The target is a Stage 0 sporulation protein A homolog from Bacillota: MNIALCAAFLEEDIWESRLLAATFPQKFEITECNSPRGLLSMLELKPFSLLVIVLNGVAGLEAVRQLRQKAPDVPILWISDEDYSLFGYQYHVNRFLRRPVSDMELREAITSCLPMGKEGVENEKNCIM

The starting design is a 63-residue minibinder: SRRAREKMRALREAKADYRRKLYEKRREHVAAGATPEAVIEEMEKLVRELQRDVEAIFRKYAN

A model of the two together, with the target as the first chain:
């Protein structure tokens, strides 16, 4: 499984560590994209099971808009400093979280977004199944 | 400028070393059947080491 992580340079290292801990012991490949343009290009090169966008302010909003336009079906976890939950709904992000985000919140959000989710149960349709 | 490029190269090298250690330690913890708490603690330790290396680089190139 491939996760794309888009965050500011060096902040992405902290978030990668948090993602790896939150998904332990599952095996994921994390692709770091330190700009939205880089991520948009990577979408043309390989499939992703989840896009994790950690960008503050309007830059995050514009990135999510463009990503949803280019990848209508890929799950998006969007983390920002402002409450953009209404835009998250508008752009069909699978989970929006406002910082600060606890480790428990992060683990729960990732689990709800991953396509390997609750396979043993009948009605999980929120993540890509 | 050349100085800005040198700074960025040093930062990228520190990040690459950190990422290598991160994945090595995670793999070791998986093989050992470690608890999630132990993995979180180790990964936080590695992040703090990276942050110290980054601070040293910023000081070196501050002038």
């Amino acid at each position: 499984m491939n996760i794309a992580l888009c965050a500011a340079f060096l902040e992405e290292d902290i978030w990668e560590s948090r993602l790896l801990a939150a998904t332990f012991p599952q095996k994921f490949e994390i692709t770091e994209c330190n700009s939205p343009r880089g991520l948009l290009s990577m979408l043309e090169l390989k499939p992703f099971s989840l896009l994790v966008i950690v960008l503050n302010g309007v830059a995050g909003l514009e990135a999510v808009r463009q990503l949803r336009q280019k990848a209508p079906d890929v799950p998006i976890l969007w983390i920002s400093d402002e409450d953009y939950s209404l835009f998250g709904y508008q752009y069909h992000v699978n989970r929006f979280l406002r910082r600060p985000v606890s480790d428990m919140e992060l683990r729960e959000a990732i689990t709800s977004c991953l396509p390997m989710g609750k396979e043993g149960v009948e009605n999980e349709k929120n993540c890509i199944m | 400028s050349r100085r800005a490029r040198e700074k960025m190269r040093a930062l990228r090298e520190a990040k690459a070393d950190y990422r290598r250690k991160l994945y090595e330690k995670r793999r070791e913890h998986v093989a050992a059947g470690a608890t999630p708490e132990a993995v979180i603690e180790e990964m936080e330790k590695l992040v703090r080491e990276l942050q110290r290396d980054v601070e040293a680089i910023f000081r070196k190139y501050a002038n």

The site follows a target helix from acidic Glu12, Asp13 and Glu16 to nonpolar Leu20 and Ala21. It continues through a loop carrying Phe24, Pro25 and Lys27 into a strand with Glu29, Ile30 and Glu32, while Asp103 and Arg107 lie on another helix. The binder meets this surface with two helices of its own.

Each round edits the working design, meaning the best one so far. All structures and binding outcomes here are computed predictions, not measurements.

## Round 1: p.Tyr23Leu

For p.Tyr23Leu, predicted binding is far lower. In the binder's first helix, Tyr23 hydrogen-bonds to target Glu16 and rests against Leu20. Leucine has neither the ring nor the hydroxyl, and the variant finds no reliable pose, suggesting that hydrophobicity alone is not enough here.

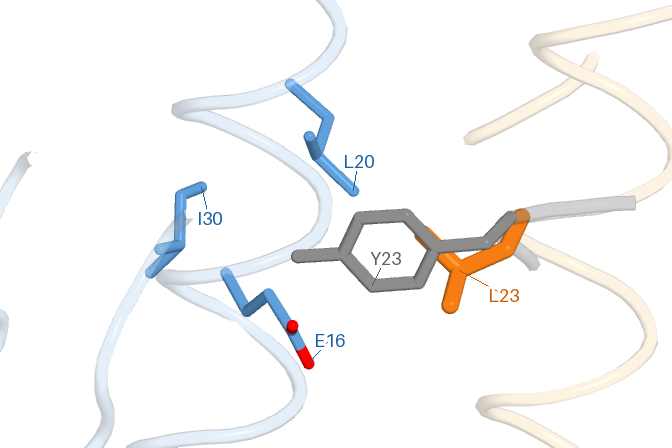
The p.Tyr23Leu edit, with the old side chain in gray, the new one in orange, and target Glu16, Leu20 and Ile30 in blue. Dashes in these pictures mark polar contacts in a single prediction; the text counts only contacts that most of the models share.

## Round 2: p.Pro36Met

With p.Pro36Met, the modelled association seems to improve. Proline, in the second helix, only grazes target Phe24. Methionine reaches target Arg107, and binder Ile40 gains contact with target Asp103. The long, flexible side chain probably helps by extending the interface, and it joins the working design.

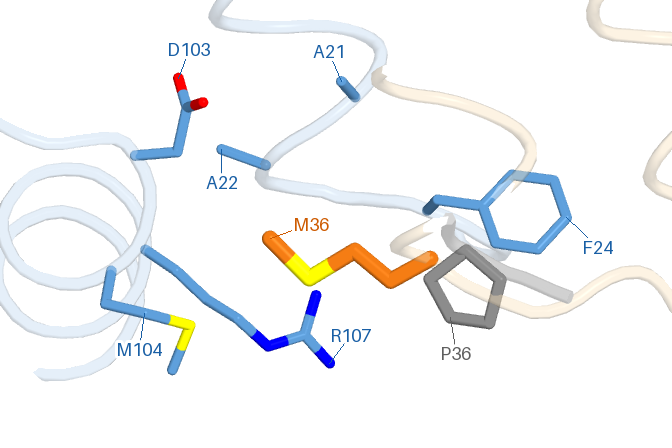
The p.Pro36Met edit near target Phe24, Asp103 and Arg107.

## Round 3: p.Leu22Gln and p.Val39Glu

Computed against the working design, p.Leu22Gln with p.Val39Glu is strongly negative for binding. Binder Leu22 lies against target Glu16, Ser17 and Leu20, while binder Val39 meets target Ala21 and Phe24. No dependable pose emerges. Burying polar groups in these places is probably costly, though the two effects cannot be separated.

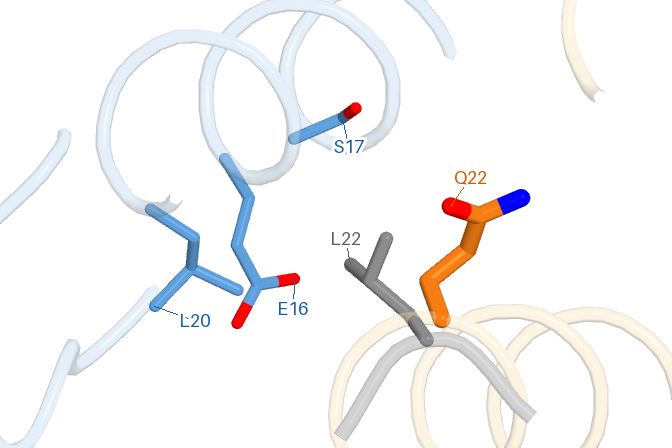
The p.Leu22Gln edit, overlaid on the earlier pose, with target Glu16, Ser17 and Leu20.

## Round 4: p.Met43Asn

For p.Met43Asn, predicted binding is about steady. In this design, Met43 on the second helix only brushes target Ser17 and Ala21. Asparagine hydrogen-bonds to the Ser17 backbone, but binder Arg26 loses its bond to target Thr23. The changes may cancel out, and methionine stays.

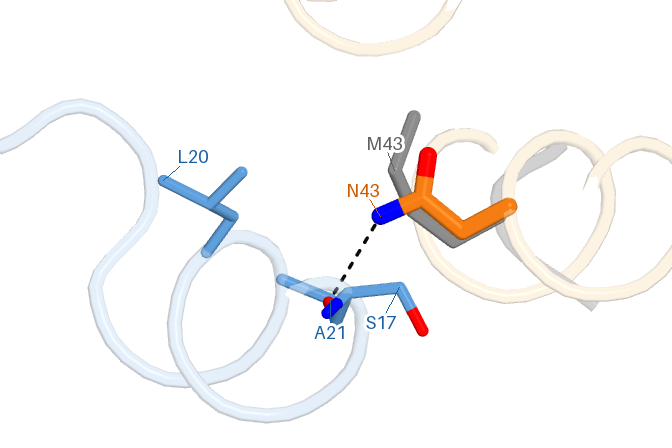
The p.Met43Asn edit beside target Ser17, Leu20 and Ala21.

## Round 5: p.Met8Tyr and p.Val30Trp

With p.Met8Tyr and p.Val30Trp, the modelled association seems to deteriorate sharply. At opposite ends of the first helix, Met8 touches target Phe9 and Val30 sits against target Phe24 and Pro25. The variant cannot be placed with confidence. Either larger ring could be crowding the target, and neither is kept.

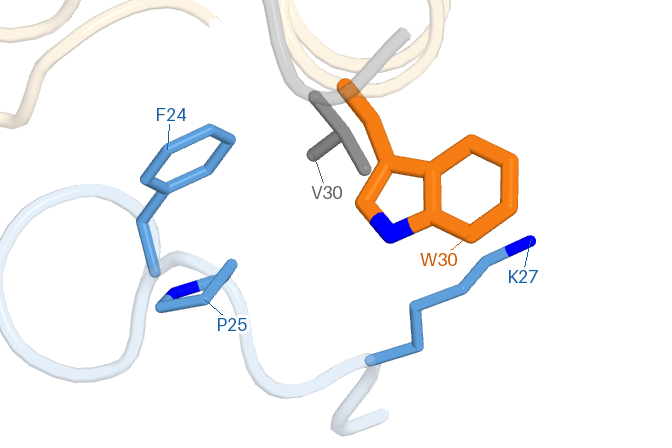
The p.Val30Trp edit near target Phe24, Pro25 and Lys27.

## Round 6: p.Arg12Phe and p.Ala34Gly

Computed against the working design, p.Arg12Phe with p.Ala34Gly is positive for binding. Binder Arg12 has no lasting target contact, whereas phenylalanine meets target Phe9. Position 34, in the binder's loop, skims target Phe24 before and after, and binder Met36 gains contact with target Asp103. Aromatic packing or a more flexible loop could explain the gain. Both edits are carried forward.

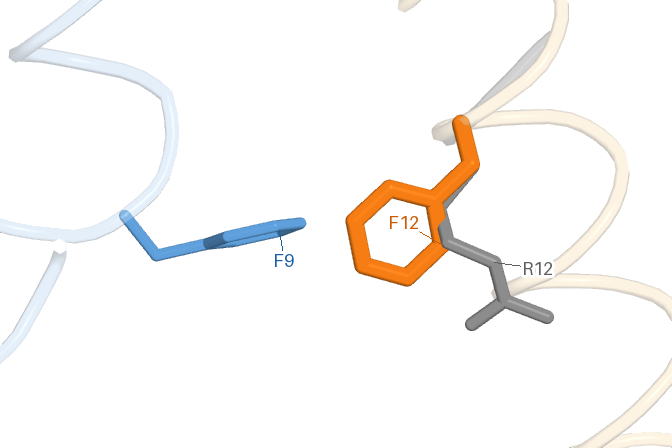
The p.Arg12Phe edit beside target Phe9.

## Round 7: p.Phe12Trp and p.Tyr23Glu

For p.Phe12Trp with p.Tyr23Glu, predicted binding is much lower, with no trustworthy pose. The first edit enlarges the ring facing target Phe9. The second replaces the hydrogen-bond donor to target Glu16 with a like charge. Round 1 makes the loss of tyrosine a plausible cause, but this pair does not isolate it.

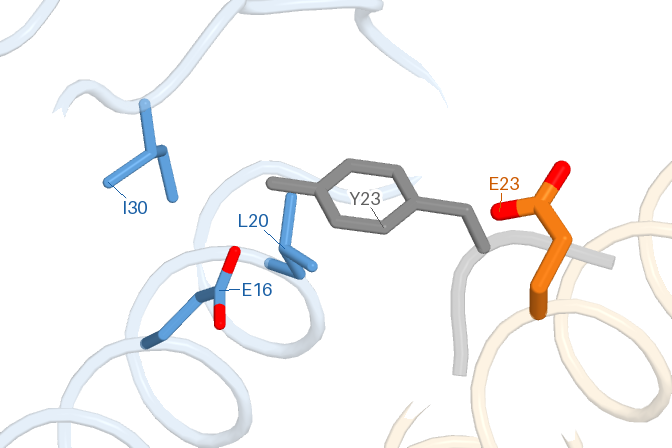
The p.Tyr23Glu edit with target Glu16, Leu20 and Ile30.

## Round 8: p.Leu11Phe

With p.Leu11Phe, the modelled association seems to hold. Either side chain touches target Phe9, but with phenylalanine here, binder Met8 and Phe12 lose their contacts with that ring. These first-helix neighbours may be competing for the same small surface. Leucine stays.

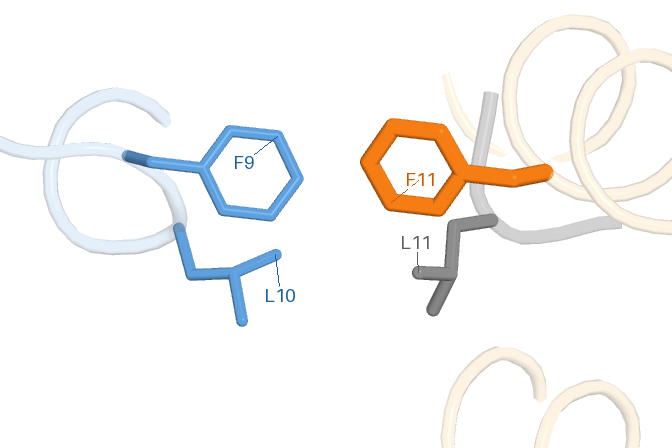
The p.Leu11Phe edit near target Phe9 and Leu10.

## Round 9: p.Val30Trp

Computed against the working design, p.Val30Trp alone is strongly negative for binding. Valine fits against target Phe24 and Pro25, while tryptophan leaves no convincing pose, probably because its double ring is too large. This edit could therefore account for round 5, although that does not show p.Met8Tyr to be harmless.

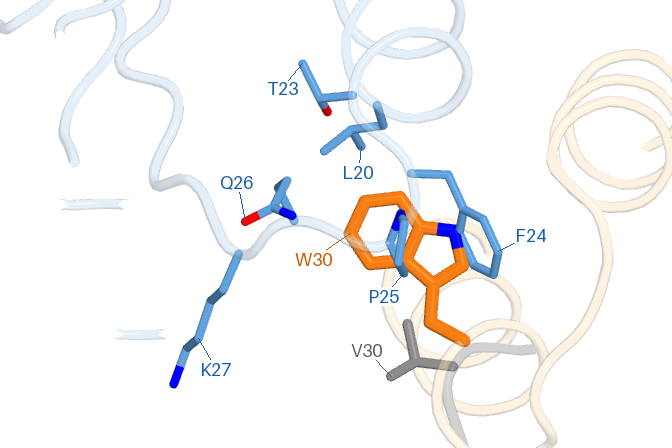
The p.Val30Trp edit, overlaid on the earlier pose, with target Phe24, Pro25 and Lys27.

## Round 10: p.Val30Tyr and p.Thr35Val

For p.Val30Tyr with p.Thr35Val, predicted binding is far lower, and the pose is uncertain. Thr35, in the binder's loop, has only a glancing contact with target Phe24. Another large ring in place of binder Val30 fits the crowding explanation, though the loop edit may contribute.

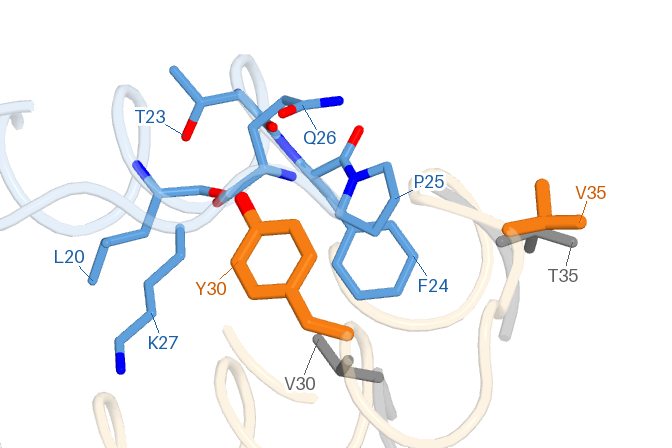
The p.Val30Tyr and p.Thr35Val edits, overlaid on the earlier pose, near target Phe24 and Pro25.

## Round 11: p.Arg19Ala

With p.Arg19Ala, the modelled association seems to deteriorate severely. From the middle of the first helix, Arg19 forms salt bridges with target Glu16 and Glu32, spanning helix and strand. Alanine offers neither charge nor reach, and no reliable pose remains, which suggests that this arginine is an anchor.

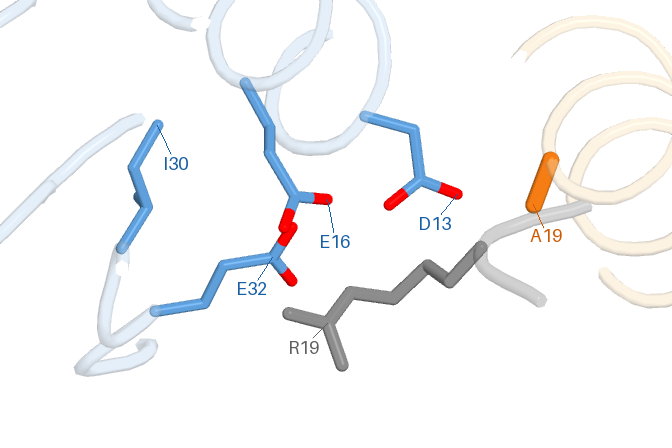
The p.Arg19Ala edit among target Asp13, Glu16, Ile30 and Glu32.

## Round 12: p.Arg26Thr

Computed against the working design, p.Arg26Thr is negative for binding. Binder Arg26 lies along target Leu20 and Phe24, hydrogen-bonding to the target's Thr23 and its backbone at Leu20 and Gln26. Threonine scarcely reaches that surface. A new bond from binder Tyr18 to target Ser17 apparently cannot compensate.

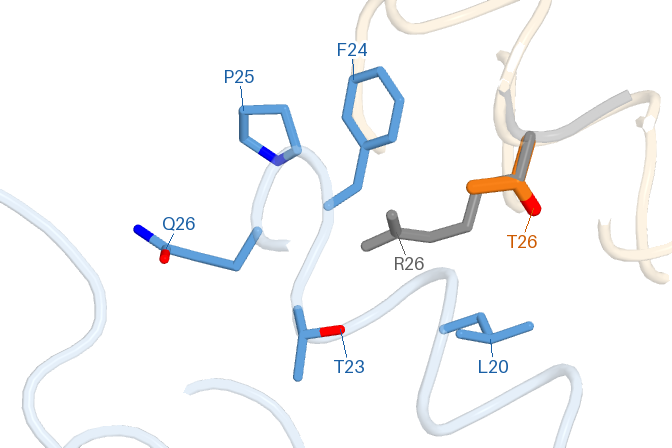
The p.Arg26Thr edit with target Leu20, Thr23, Phe24 and Gln26.

## Round 13: p.Arg27Asp

For p.Arg27Asp, predicted binding is higher. Arginine at this first-helix position has no stable target contact, and aspartate only grazes target Lys27, so the benefit may be indirect. Binder Tyr23 gains contact with target Glu29 and a hydrogen bond to the Ile30 backbone. Binder Arg26 gives up its bond to target Leu20 and settles against Lys27, while binder Met8 and Phe12 leave target Phe9.

Reversing the charge near the lysine may let the helix sit better against the loop and strand. The edit is carried forward.

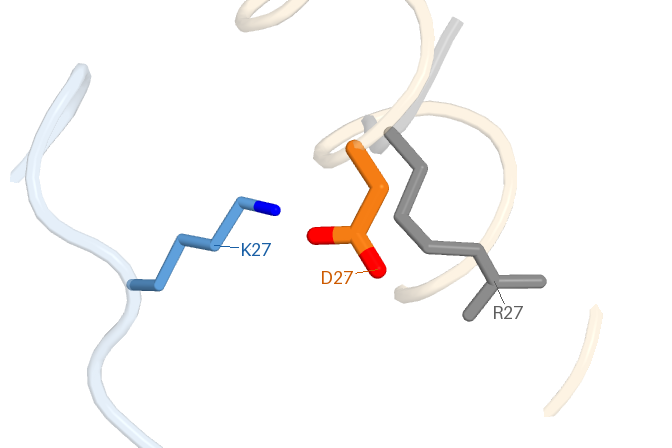
The p.Arg27Asp edit beside target Lys27.

## Round 14: p.Arg26Ser

With p.Arg26Ser, the modelled association seems to deteriorate greatly. Arginine now rests on target Lys27 and bonds to the Phe28 backbone, whereas the much shorter serine merely brushes target Phe24. Binder Tyr23 loses its strand contacts, and binder Val30 parts from target Lys27. Binder Asp27 gains a salt bridge to that lysine, apparently too little to offset the losses.

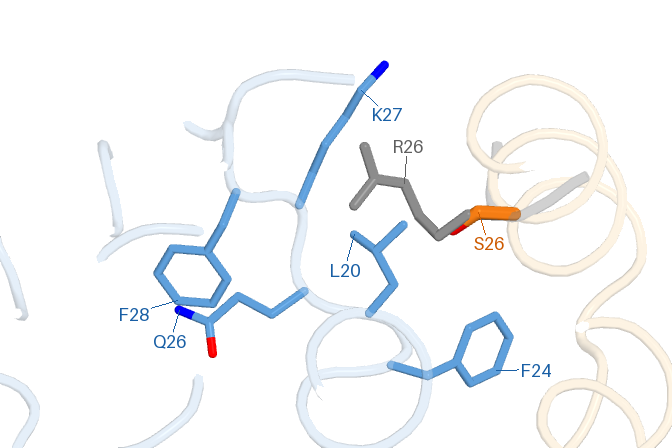
The p.Arg26Ser edit near target Phe24, Lys27 and Phe28.

## Round 15: p.Asp27Glu

Computed against the working design, p.Asp27Glu is negative for binding. Glutamate keeps the charge but loses the light touch on target Lys27. Binder Arg19 and Tyr23 lose their bonds to the target's Ile30 backbone, while binder Met8, Leu11 and Phe12 pick up target Phe9. Side-chain length seems to matter as well as charge, perhaps by changing how the helix sits.

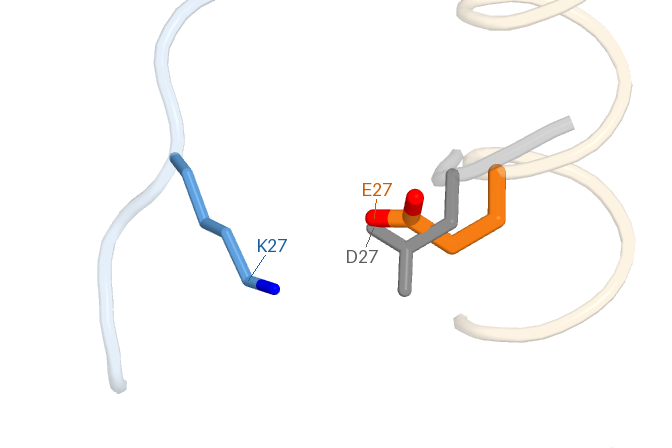
The p.Asp27Glu edit beside target Lys27.

## Round 16: p.Phe58Val

For p.Phe58Val, predicted binding is essentially steady. Near the end of the second helix, neither residue makes a lasting contact with the target, which probably explains the tolerance. The working design keeps phenylalanine.

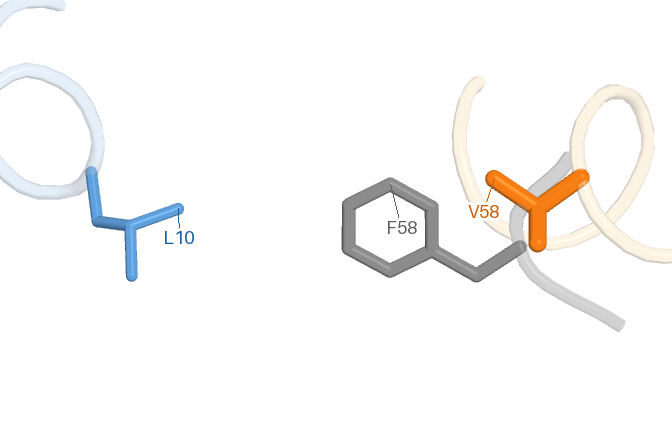
The p.Phe58Val edit with target Leu10.

## Round 17: p.Arg26Tyr

With p.Arg26Tyr, the modelled association seems to deteriorate. Tyrosine trades arginine's contacts at target Lys27 and Phe28 for packing against Leu20 and Phe24 and backbone bonds to Leu20 and Gln26, much like arginine's earlier arrangement. Binder Arg19 loses its bond to target Ile30 and its packing against Glu16, and binder Tyr23 leaves target Glu29. A good local fit seems to cost contacts elsewhere.

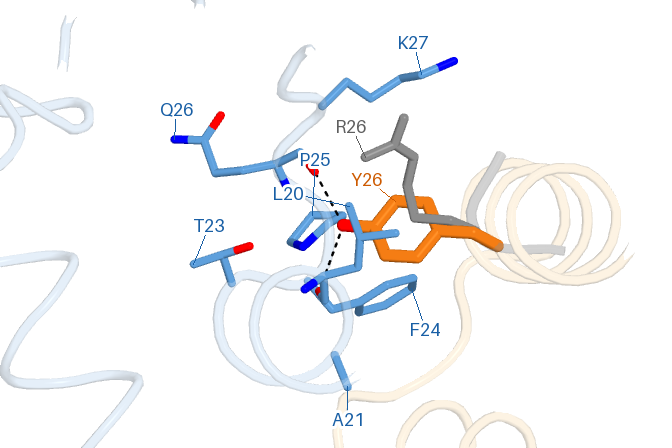
The p.Arg26Tyr edit among target Leu20, Phe24, Gln26 and Lys27.

## Round 18: p.Met43Glu

Computed against the working design, p.Met43Glu is strongly negative for binding. Methionine now covers target Ser17, Leu20 and Ala21, and glutamate lets go of Leu20. Binder Arg19 and Leu22 also lose packing against target Glu16, and Arg19 loses its bond to target Ile30. Since neutral asparagine is tolerated in an earlier design, the likely problem is burying a charge.

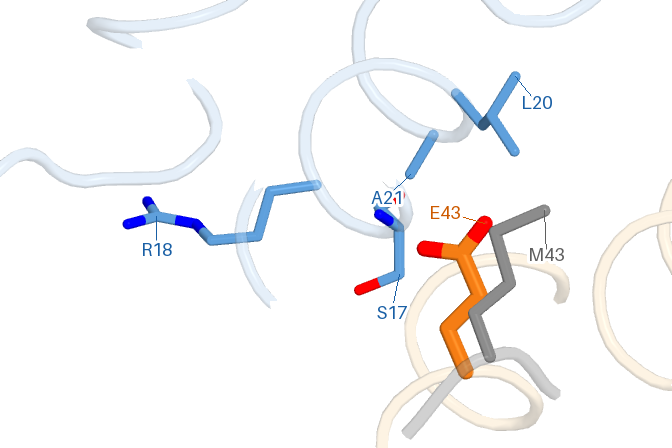
The p.Met43Glu edit beside target Ser17, Leu20 and Ala21.

## Round 19: p.Asp27Trp

For p.Asp27Trp, predicted binding is far lower. Tryptophan loses aspartate's slight contact with target Lys27 and finds no steady partner. Binder Arg26 shifts from that lysine back to target Leu20 and Thr23, and binder Tyr23 loses target Glu29 and Ile30. The bulky, uncharged ring appears to undo the arrangement that comes with aspartate.

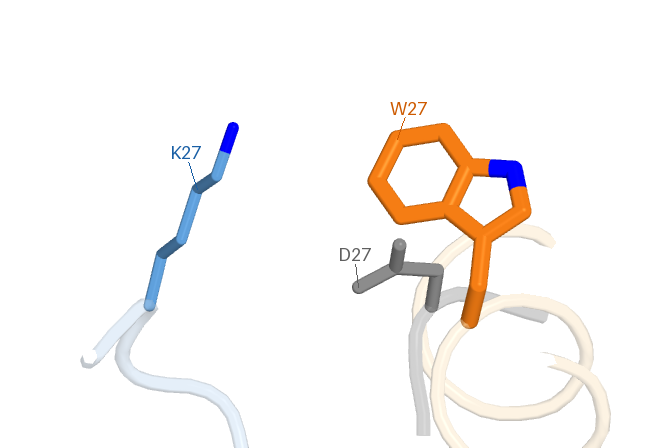
The p.Asp27Trp edit beside target Lys27.

## What this target wants

The best design overall comes from round 13 and carries p.Arg12Phe, p.Arg27Asp, p.Ala34Gly and p.Pro36Met. It has a confidently modelled interface and is predicted to bind far better than the start.

Its sequence is: SRRAREKMRALFEAKADYRRKLYEKRDEHVAAGGTMEAVIEEMEKLVRELQRDVEAIFRKYAN

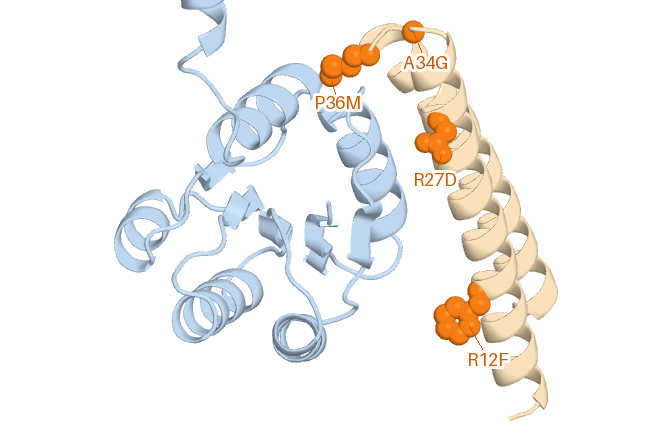
The final complex, with the target in pale blue, the binder in pale orange, and side chains that differ from the start as orange spheres.

The predictions favor a first helix that meets the target's acidic patch with positive charge. Binder Arg19 bridges target Glu16 and Glu32, and binder Lys15, never edited here, pairs with target Glu12, Asp13 and Glu32. Further along the binder, they favor the ring and hydroxyl of Tyr23, the reach of Arg26, a short acidic Asp27 and a compact Val30. Hydrogen bonds from Arg19 and Tyr23 to the target's Ile30 backbone accompany the best predicted binding.

On the second helix, they favor a long, nonpolar Met36 reaching target Asp103 and Arg107, and an uncharged residue at position 43. The binder's hydrophobic Leu22 and Val39 are supported only as a pair, as are Phe12 and Gly34.

The changes to avoid in the binder, by these predictions, are large rings at positions 27 and 30, a negative charge at 43, and the loss of Arg19, Tyr23 or Arg26. Extra contact with target Phe9, or a salt bridge to target Lys27, looks like a poor trade when it loosens the hold on the target's strand.